# Reshaping an antibody's interface with the M160 SRCR domain

The target is an SRCR domain of human scavenger receptor cysteine-rich type 1 protein M160.

Target sequence: IRVRGGDTECSGRVEIWHAGSWGTVCDDSWDLAEAEVVCQQLGCGSALAALRDASFGQGTGTIWLDDMRCKGNESFLWDCHAKPWGQSDCGHKEDAGVRCS

Starting antibody Fv, each chain numbered sequentially: VH: QVQLVESGGGVVRPGRSLRLSCAASGFTISKYLMNWVRQAPGKGLEWVAYIGFSPGNTYYRDSVKGRFTISRDDSKNTLYLQMNSLRTEDTAVYYCARLPVYVIGKKKPTPIEDVWGLGTTVTVSS VL: DIVMTQSPLSLSVTPGEPASISCRSSQSLLLIEDFSFLDWYLQKPGHSPQLLIYLASNRASGVPDRFSGSGSGTEYTLKISRVEAEDVGVYYCMQRFKTPPTFGQGTKLEIK

Computed backbone of the complex, before any changes:
Amino acid sequence: IRVRGGDTECSGRVEIWHAGSWGTVCDDSWDLAEAEVVCQQLGCGSALAALRDASFGQGTGTIWLDDMRCKGNESFLWDCHAKPWGQSDCGHKEDAGVRCS
Amino acid sequence: QVQLVESGGGVVRPGRSLRLSCAASGFTISKYLMNWVRQAPGKGLEWVAYIGFSPGNTYYRDSVKGRFTISRDDSKNTLYLQMNSLRTEDTAVYYCARLPVYVIGKKKPTPIEDVWGLGTTVTVSS
Amino acid sequence: DIVMTQSPLSLSVTPGEPASISCRSSQSLLLIEDFSFLDWYLQKPGHSPQLLIYLASNRASGVPDRFSGSGSGTEYTLKISRVEAEDVGVYYCMQRFKTPPTFGQGTKLEIK
């Protein structure tokens, strides 16, 4: 997992390595619990903001995760409930991002 | 009704300990970033600490780090601040607060609100 | 730590007149040219603080439209178009761009 397009290594569009390529996460159901999991997975503390609508710019490739529903304490973002890998009707105008503390 | 109620304040000598409690009702504290904010007599607001969604995800202002511990008990829906090695400069009203966090996008944001307790007074004097 | 500086530190306003409070940060609070991580709070006498404005310009739930916020980067303004008696108290700006969150010194607003 990584973030891109932000001003630090703890702020940016969320990108996930899966099945041999980098892809993005759709912002459907994207809120602070999901952002928290990403920030902890990155070693960046707690989430301050969850960003929708490609606020950090559009990514490319496959939209790997969609309709995320996290508790906020999962070890990995892909441990949260979501649609199956690669199953999304989103476009990259809907890429999710985070701002960590 | 959404509410935070602090307790556990008092008058103590320097070097002693106090534990503050903050009981929440009307919402589940484990779903929010919870904070302690303090205000010395006649002074402005000063952030003290917060605890994230995970209980180990804690952050402190430098002047209290190593002396204060923020924690919560989810089964009691209660936030705590353990204050050790108290100093006179820790004298303040201590507020428990659910401060807003942001969901940012191009859509007009839903109005958000904060929740604060009434505060509990801690006085550290000899 | 990001230092937040408010001006003026107090003001006295005739009811019905406008008021303006400035807040300056020691670093930019702007994320990606779009989002300023600056909030405004009011603490009425004998009460705990209450959010007025979040992300520089958005009114919190239940806040009257006579309150408005503006600014970006390092300079921010809270305006009250027509001051009412219930607006008395101390106004704080707060940044949440970097931990630790920090407040301005406060601006005491009184009715003349």

All structures here are modeled, so every effect on binding is a prediction rather than a measurement.

## The CDR3 loops of VL and VH

We begin with VL K98I, in CDR-L3, where the lysine only grazes target R99. The replacement is computed to be neutral, and the starting design remains our reference, the best so far. Isoleucine is just as peripheral, which probably explains the indifference.

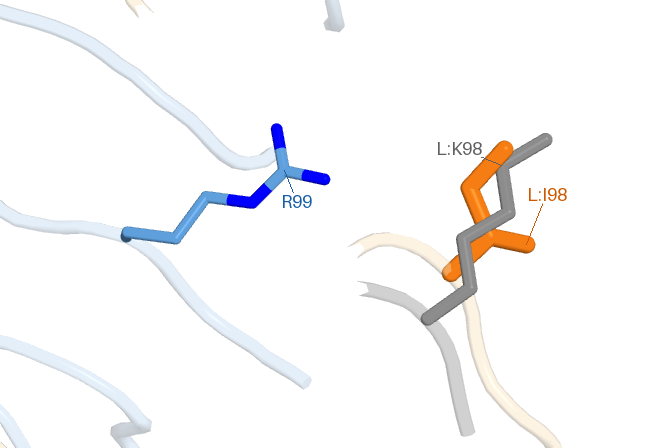
VL K98I beside target R99, with the old side chain in gray, the new one in orange and the target in blue. Only one of the repeated predictions is pictured each time, with dashes for its possible hydrogen bonds; the text follows the consensus of the predictions, so the two can differ.

In CDR-H3, VH V103 rests against target L32 and R52. VH V103Y is computed to be unfavorable, though with some doubt, and we keep valine. Tyrosine retains target L32 and reaches D31 and A50, but leaves R52. The ring may be too bulky to sit where valine does.

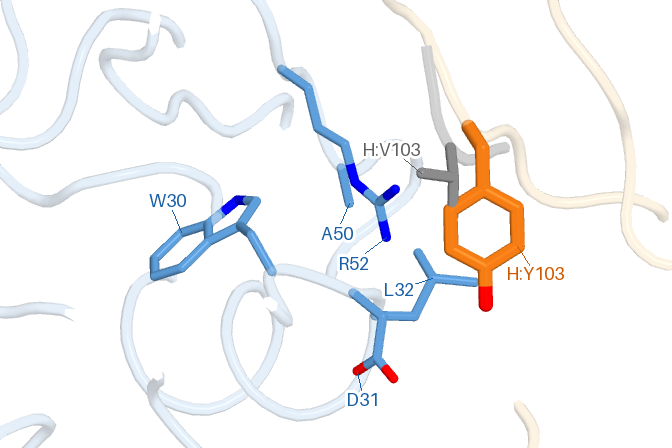
VH V103Y among target D31, L32, A50 and R52.

## CDR-H2 and CDR-L3

Now consider VH F53N, in CDR-H2. The phenylalanine touches target L32, A33, E36 and G72. This design is computed to be favorable and becomes the reference. Asparagine keeps only the contact with target E36, and VH N57 loses its hydrogen bond to that residue. The contacts alone don't explain the gain, although a small polar amide may suit this acidic spot on the helix better than a hydrophobic ring.

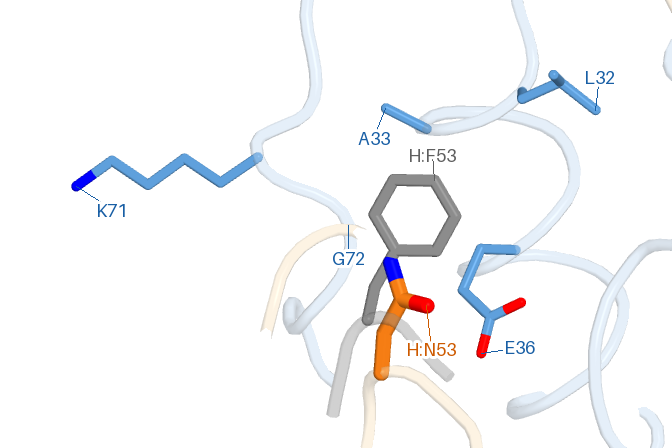
VH F53N with target L32, A33, E36 and G72.

Over in CDR-L3, VL T99 hardly reaches S101, the end of the target chain. For VL T99I, the computed effect is neutral, so threonine stays. Isoleucine does settle against target S101, but a small polar residue presumably offers it little hydrophobic surface.

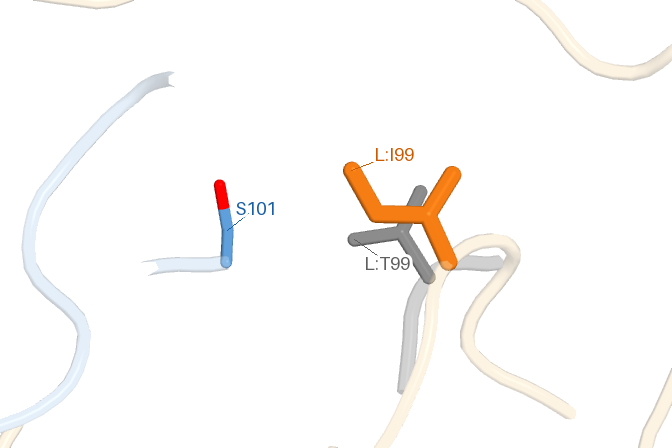
VL T99I next to target S101.

VH N57V replaces a CDR-H2 asparagine that lies against target G45 and hydrogen-bonds to S46. It is computed to make little difference, and the reference stands. Valine preserves the packing without the hydrogen bond, suggesting that the bond is dispensable here.

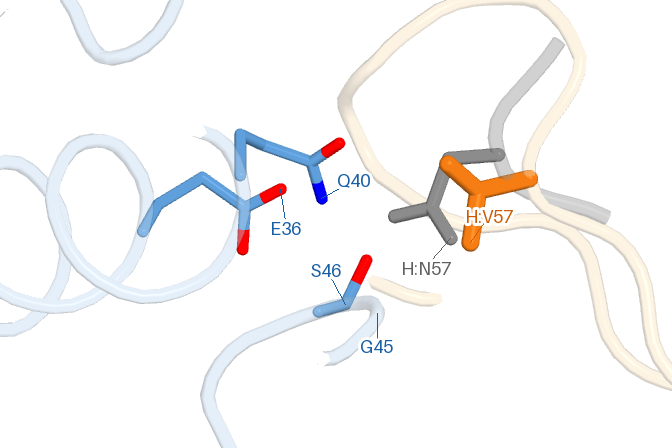
VH N57V near target Q40, G45 and S46.

VL F97, in CDR-L3, leans on target R99 and hydrogen-bonds to it through the backbone. What happens with VL F97D? The design is computed to be neutral and is set aside. Aspartate keeps the backbone bond and forms a salt bridge with target R99, while VL K98 pairs with target D7. Those charge pairs may simply offset the lost ring packing.

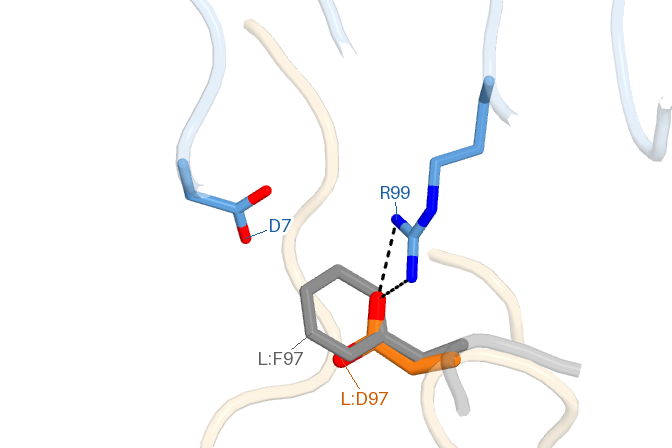
VL F97D with target D7 and R99.

Back in CDR-H2, VH S54F replaces a serine that touches target Q40. The computed result is slightly favorable, and we carry it forward alongside VH F53N. Phenylalanine spans target E36, Q40 and N73. Even polar side chains have carbon stems to pack against, and covering more of that surface probably supplies the modest gain.

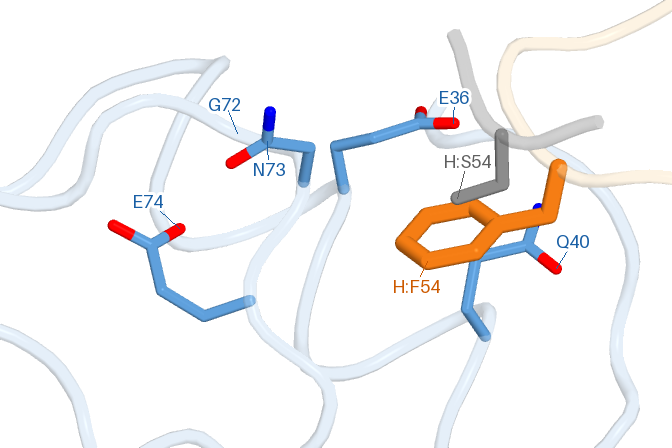
VH S54F among target E36, Q40, G72 and N73.

## Around target S46, L48 and R99

VL F97W enlarges the ring that lies against target R99. It is computed to be neither favorable nor unfavorable, so we retain phenylalanine. Tryptophan keeps the packing and backbone bond and also reaches target D7. However, VL L31 loses target R99 and VL I32 loses target F56, which may cancel any benefit.

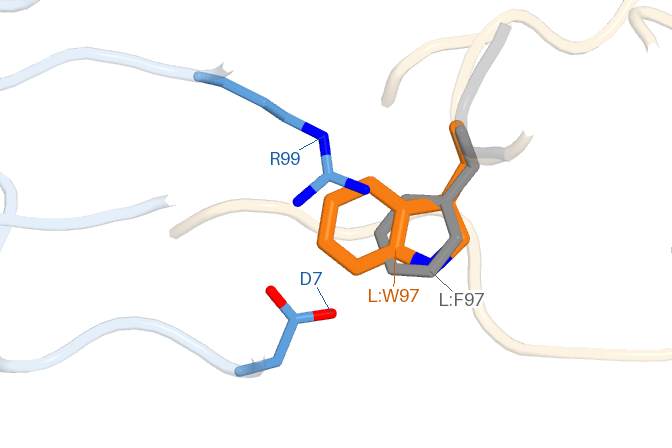
VL F97W beside target D7 and R99.

Its neighbor, VL R96, makes only glancing contact with target L48 in this reference. With VL R96Q, computed binding is essentially unchanged, and arginine stays. Glutamine sits more closely against target L48, while VH N53 gains hydrogen bonds and other CDR-H2 contacts lapse. It looks like an even trade.

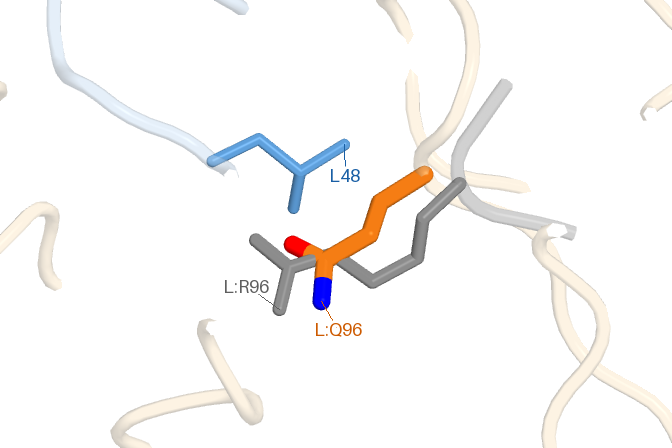
VL R96Q next to target L48.

In CDR-H1, VH L33 rests on target S46. The replacement VH L33R is computed to be unfavorable, and we drop it. Arginine still touches target S46 and adds hydrogen bonds to its backbone and to S101, while VL F37 loses contact with target R99. Stripping water from a large charged group may cost more than those bonds repay.

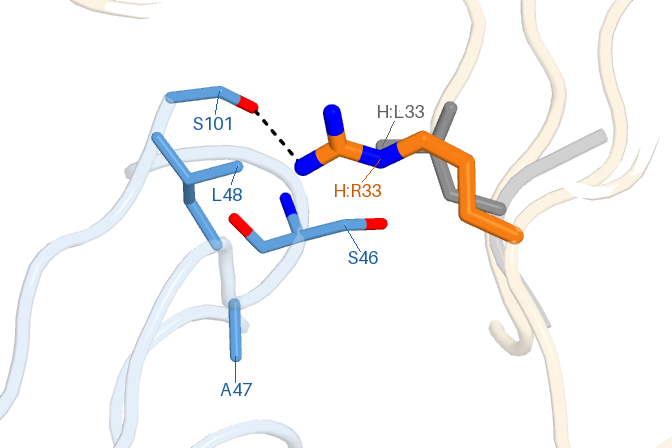
VH L33R with target S46, A47, L48 and S101.

VL F97E puts glutamate in place of the phenylalanine on target R99. Here the computed effect is unfavorable, leaving the reference as it is. Like aspartate, glutamate keeps the backbone bond and makes a salt bridge with target R99, but it also brings its negative charge close to target D7. That repulsion could explain why the two acids differ, although they are tested on different references.

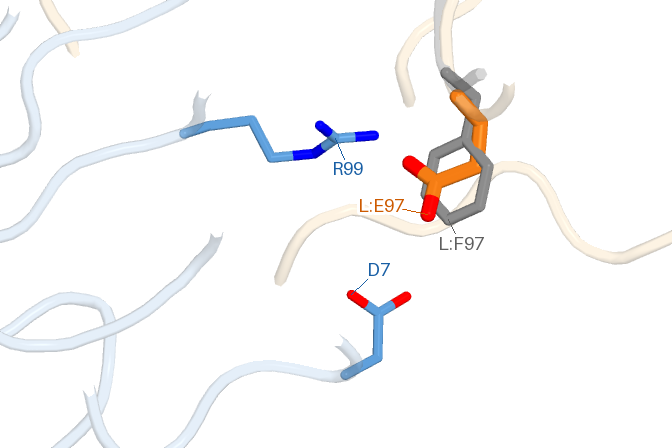
VL F97E near target D7 and R99.

## CDR-L1 and CDR-H2

VL I32, in CDR-L1, covers target S55 and F56. Trimming it with VL I32V is computed to be neutral, so isoleucine remains. Valine holds both contacts and touches target L51 as well. Either branched hydrophobic side chain seems adequate for this patch.

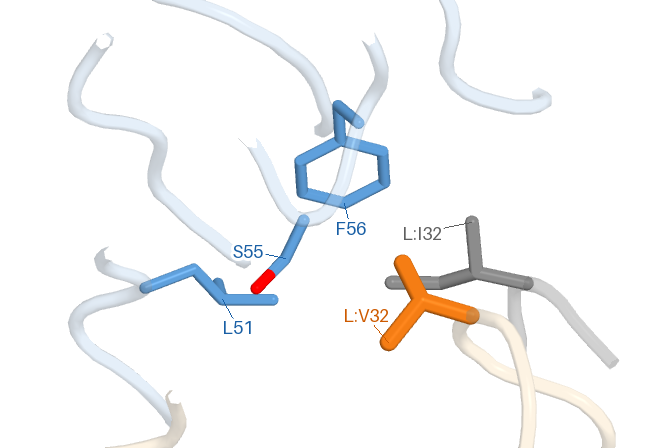
VL I32V among target L51, S55 and F56.

With VH N57L, we revisit the asparagine that contacts target G45 and hydrogen-bonds to S46. This design is computed to be unfavorable and is not kept. Leucine retains the packing and loses the bond, but so does valine, which is neutral in its earlier setting. The difference may lie in leucine's greater length or in the presence of VH F54, which here loses target N73. The contacts don't settle the matter.

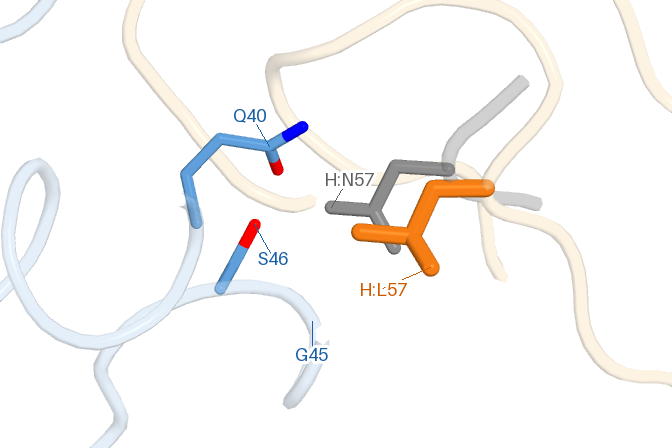
VH N57L beside target Q40, G45 and S46.

## CDR-H3, CDR-L3 and the target's strands

VH V101, in CDR-H3, sits against two target leucines, L32 and L48. VH V101Q is computed to be favorable, and it joins VH F53N and S54F in the reference. Glutamine gives up target L48 but keeps L32 and hydrogen-bonds to the backbone of A47. The likely advantage is that its carbon stem preserves some packing while its amide reaches a polar partner that valine cannot satisfy.

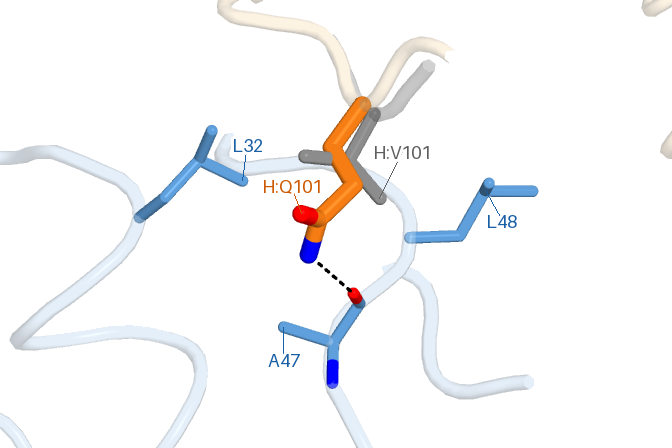
VH V101Q with target L32, A47 and L48.

VL F97Y adds a hydroxyl to the ring resting on target R99. The outcome is computed to be neutral, and we stay with phenylalanine. Tyrosine keeps the backbone bond, but exchanges packing on target R99 for contact and a hydrogen bond with D7. The two arrangements appear to be worth about the same.

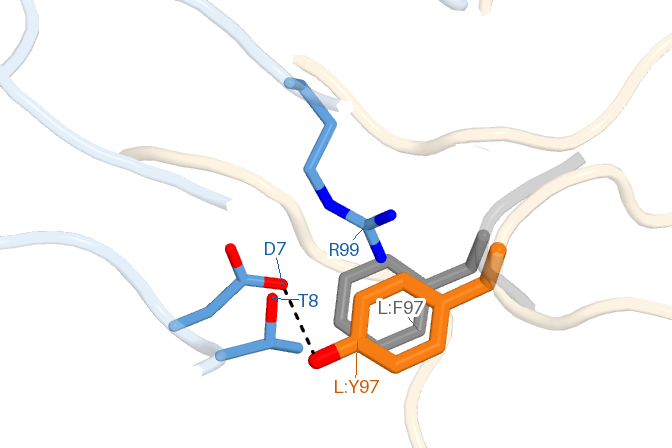
VL F97Y near target D7, T8 and R99.

We now try VL R96Q on the current reference, where the arginine lies against target L48. The replacement is computed to be unfavorable, so arginine is retained. Glutamine also touches target L48, but VH N53 loses its backbone hydrogen bond to target E36, and VL F37 separates from target R99. These indirect losses, or a better-seated arginine, may explain why a previously neutral replacement now has a cost.

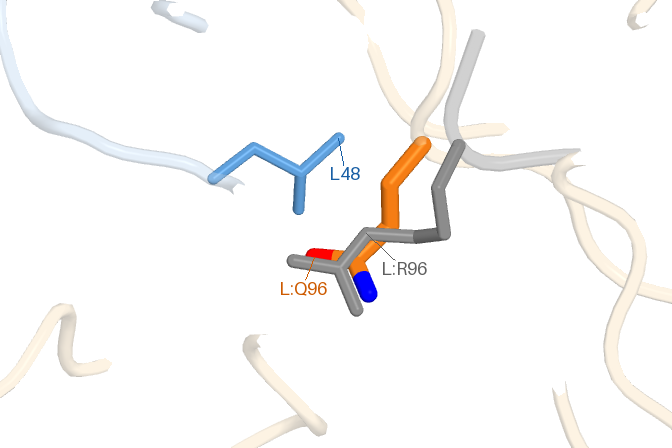
VL R96Q beside target L48.

VH Y102, in CDR-H3, forms backbone-to-backbone hydrogen bonds with target L48 and A50 and also rests against L48. Removing its hydroxyl with VH Y102F is computed to have no appreciable effect, and the reference holds. Phenylalanine preserves all these contacts, suggesting that the hydroxyl contributes little.

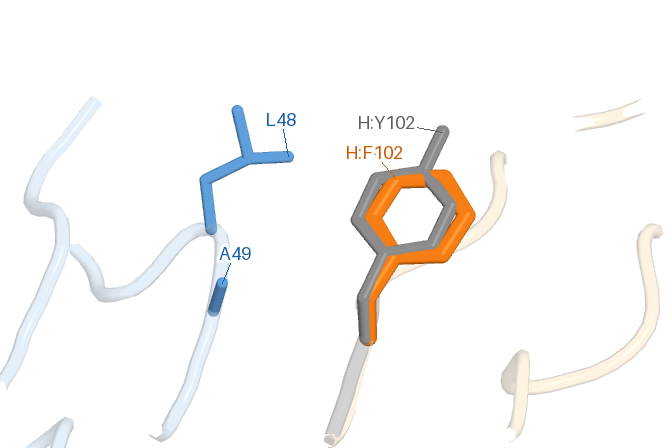
VH Y102F with target L48 and A49.

## The interface as a whole

The best design combines VH F53N, S54F and V101Q with an unchanged VL. It is computed to be far more favorable than the start, and its interface is modeled with confidence.

Its sequence is: VH: QVQLVESGGGVVRPGRSLRLSCAASGFTISKYLMNWVRQAPGKGLEWVAYIGNFPGNTYYRDSVKGRFTISRDDSKNTLYLQMNSLRTEDTAVYYCARLPQYVIGKKKPTPIEDVWGLGTTVTVSS VL: DIVMTQSPLSLSVTPGEPASISCRSSQSLLLIEDFSFLDWYLQKPGHSPQLLIYLASNRASGVPDRFSGSGSGTEYTLKISRVEAEDVGVYYCMQRFKTPPTFGQGTKLEIK

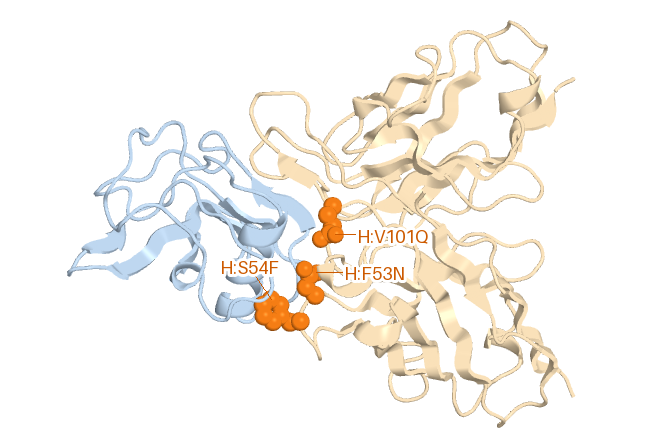
The whole final complex, with the target in pale blue, the binder in pale orange and the side chains from VH F53N, S54F and V101Q as orange spheres.

So what does this target want? The predictions favor a CDR-H3 that runs along the target's L48 to R52 stretch, paired through the backbones of VH Y102 and I104. Tyrosine and phenylalanine both serve at VH 102, while compact valine is probably preferable to tyrosine at VH 103. At VH 101, they favor glutamine, which can both touch target L32 and bond to the A47 backbone.

Against the target helix bearing E36 and Q40, the predictions favor small, polar asparagine at VH 53 and, slightly, an aromatic ring at VH 54. Asparagine or valine serves at VH 57.

VL supplies hydrophobic cover through L31, I32 and F37, around target L48, F56 and R99. VL 97 accepts aromatic residues or aspartate, and its backbone bond to target R99 persists throughout. Arginine is the safer choice at VL 96.

The predictions argue against arginine at VH 33, leucine at VH 57 and glutamate at VL 97, close to target D7. An added hydrogen bond or salt bridge does not by itself improve predicted binding, so judge each side chain together with its neighbors.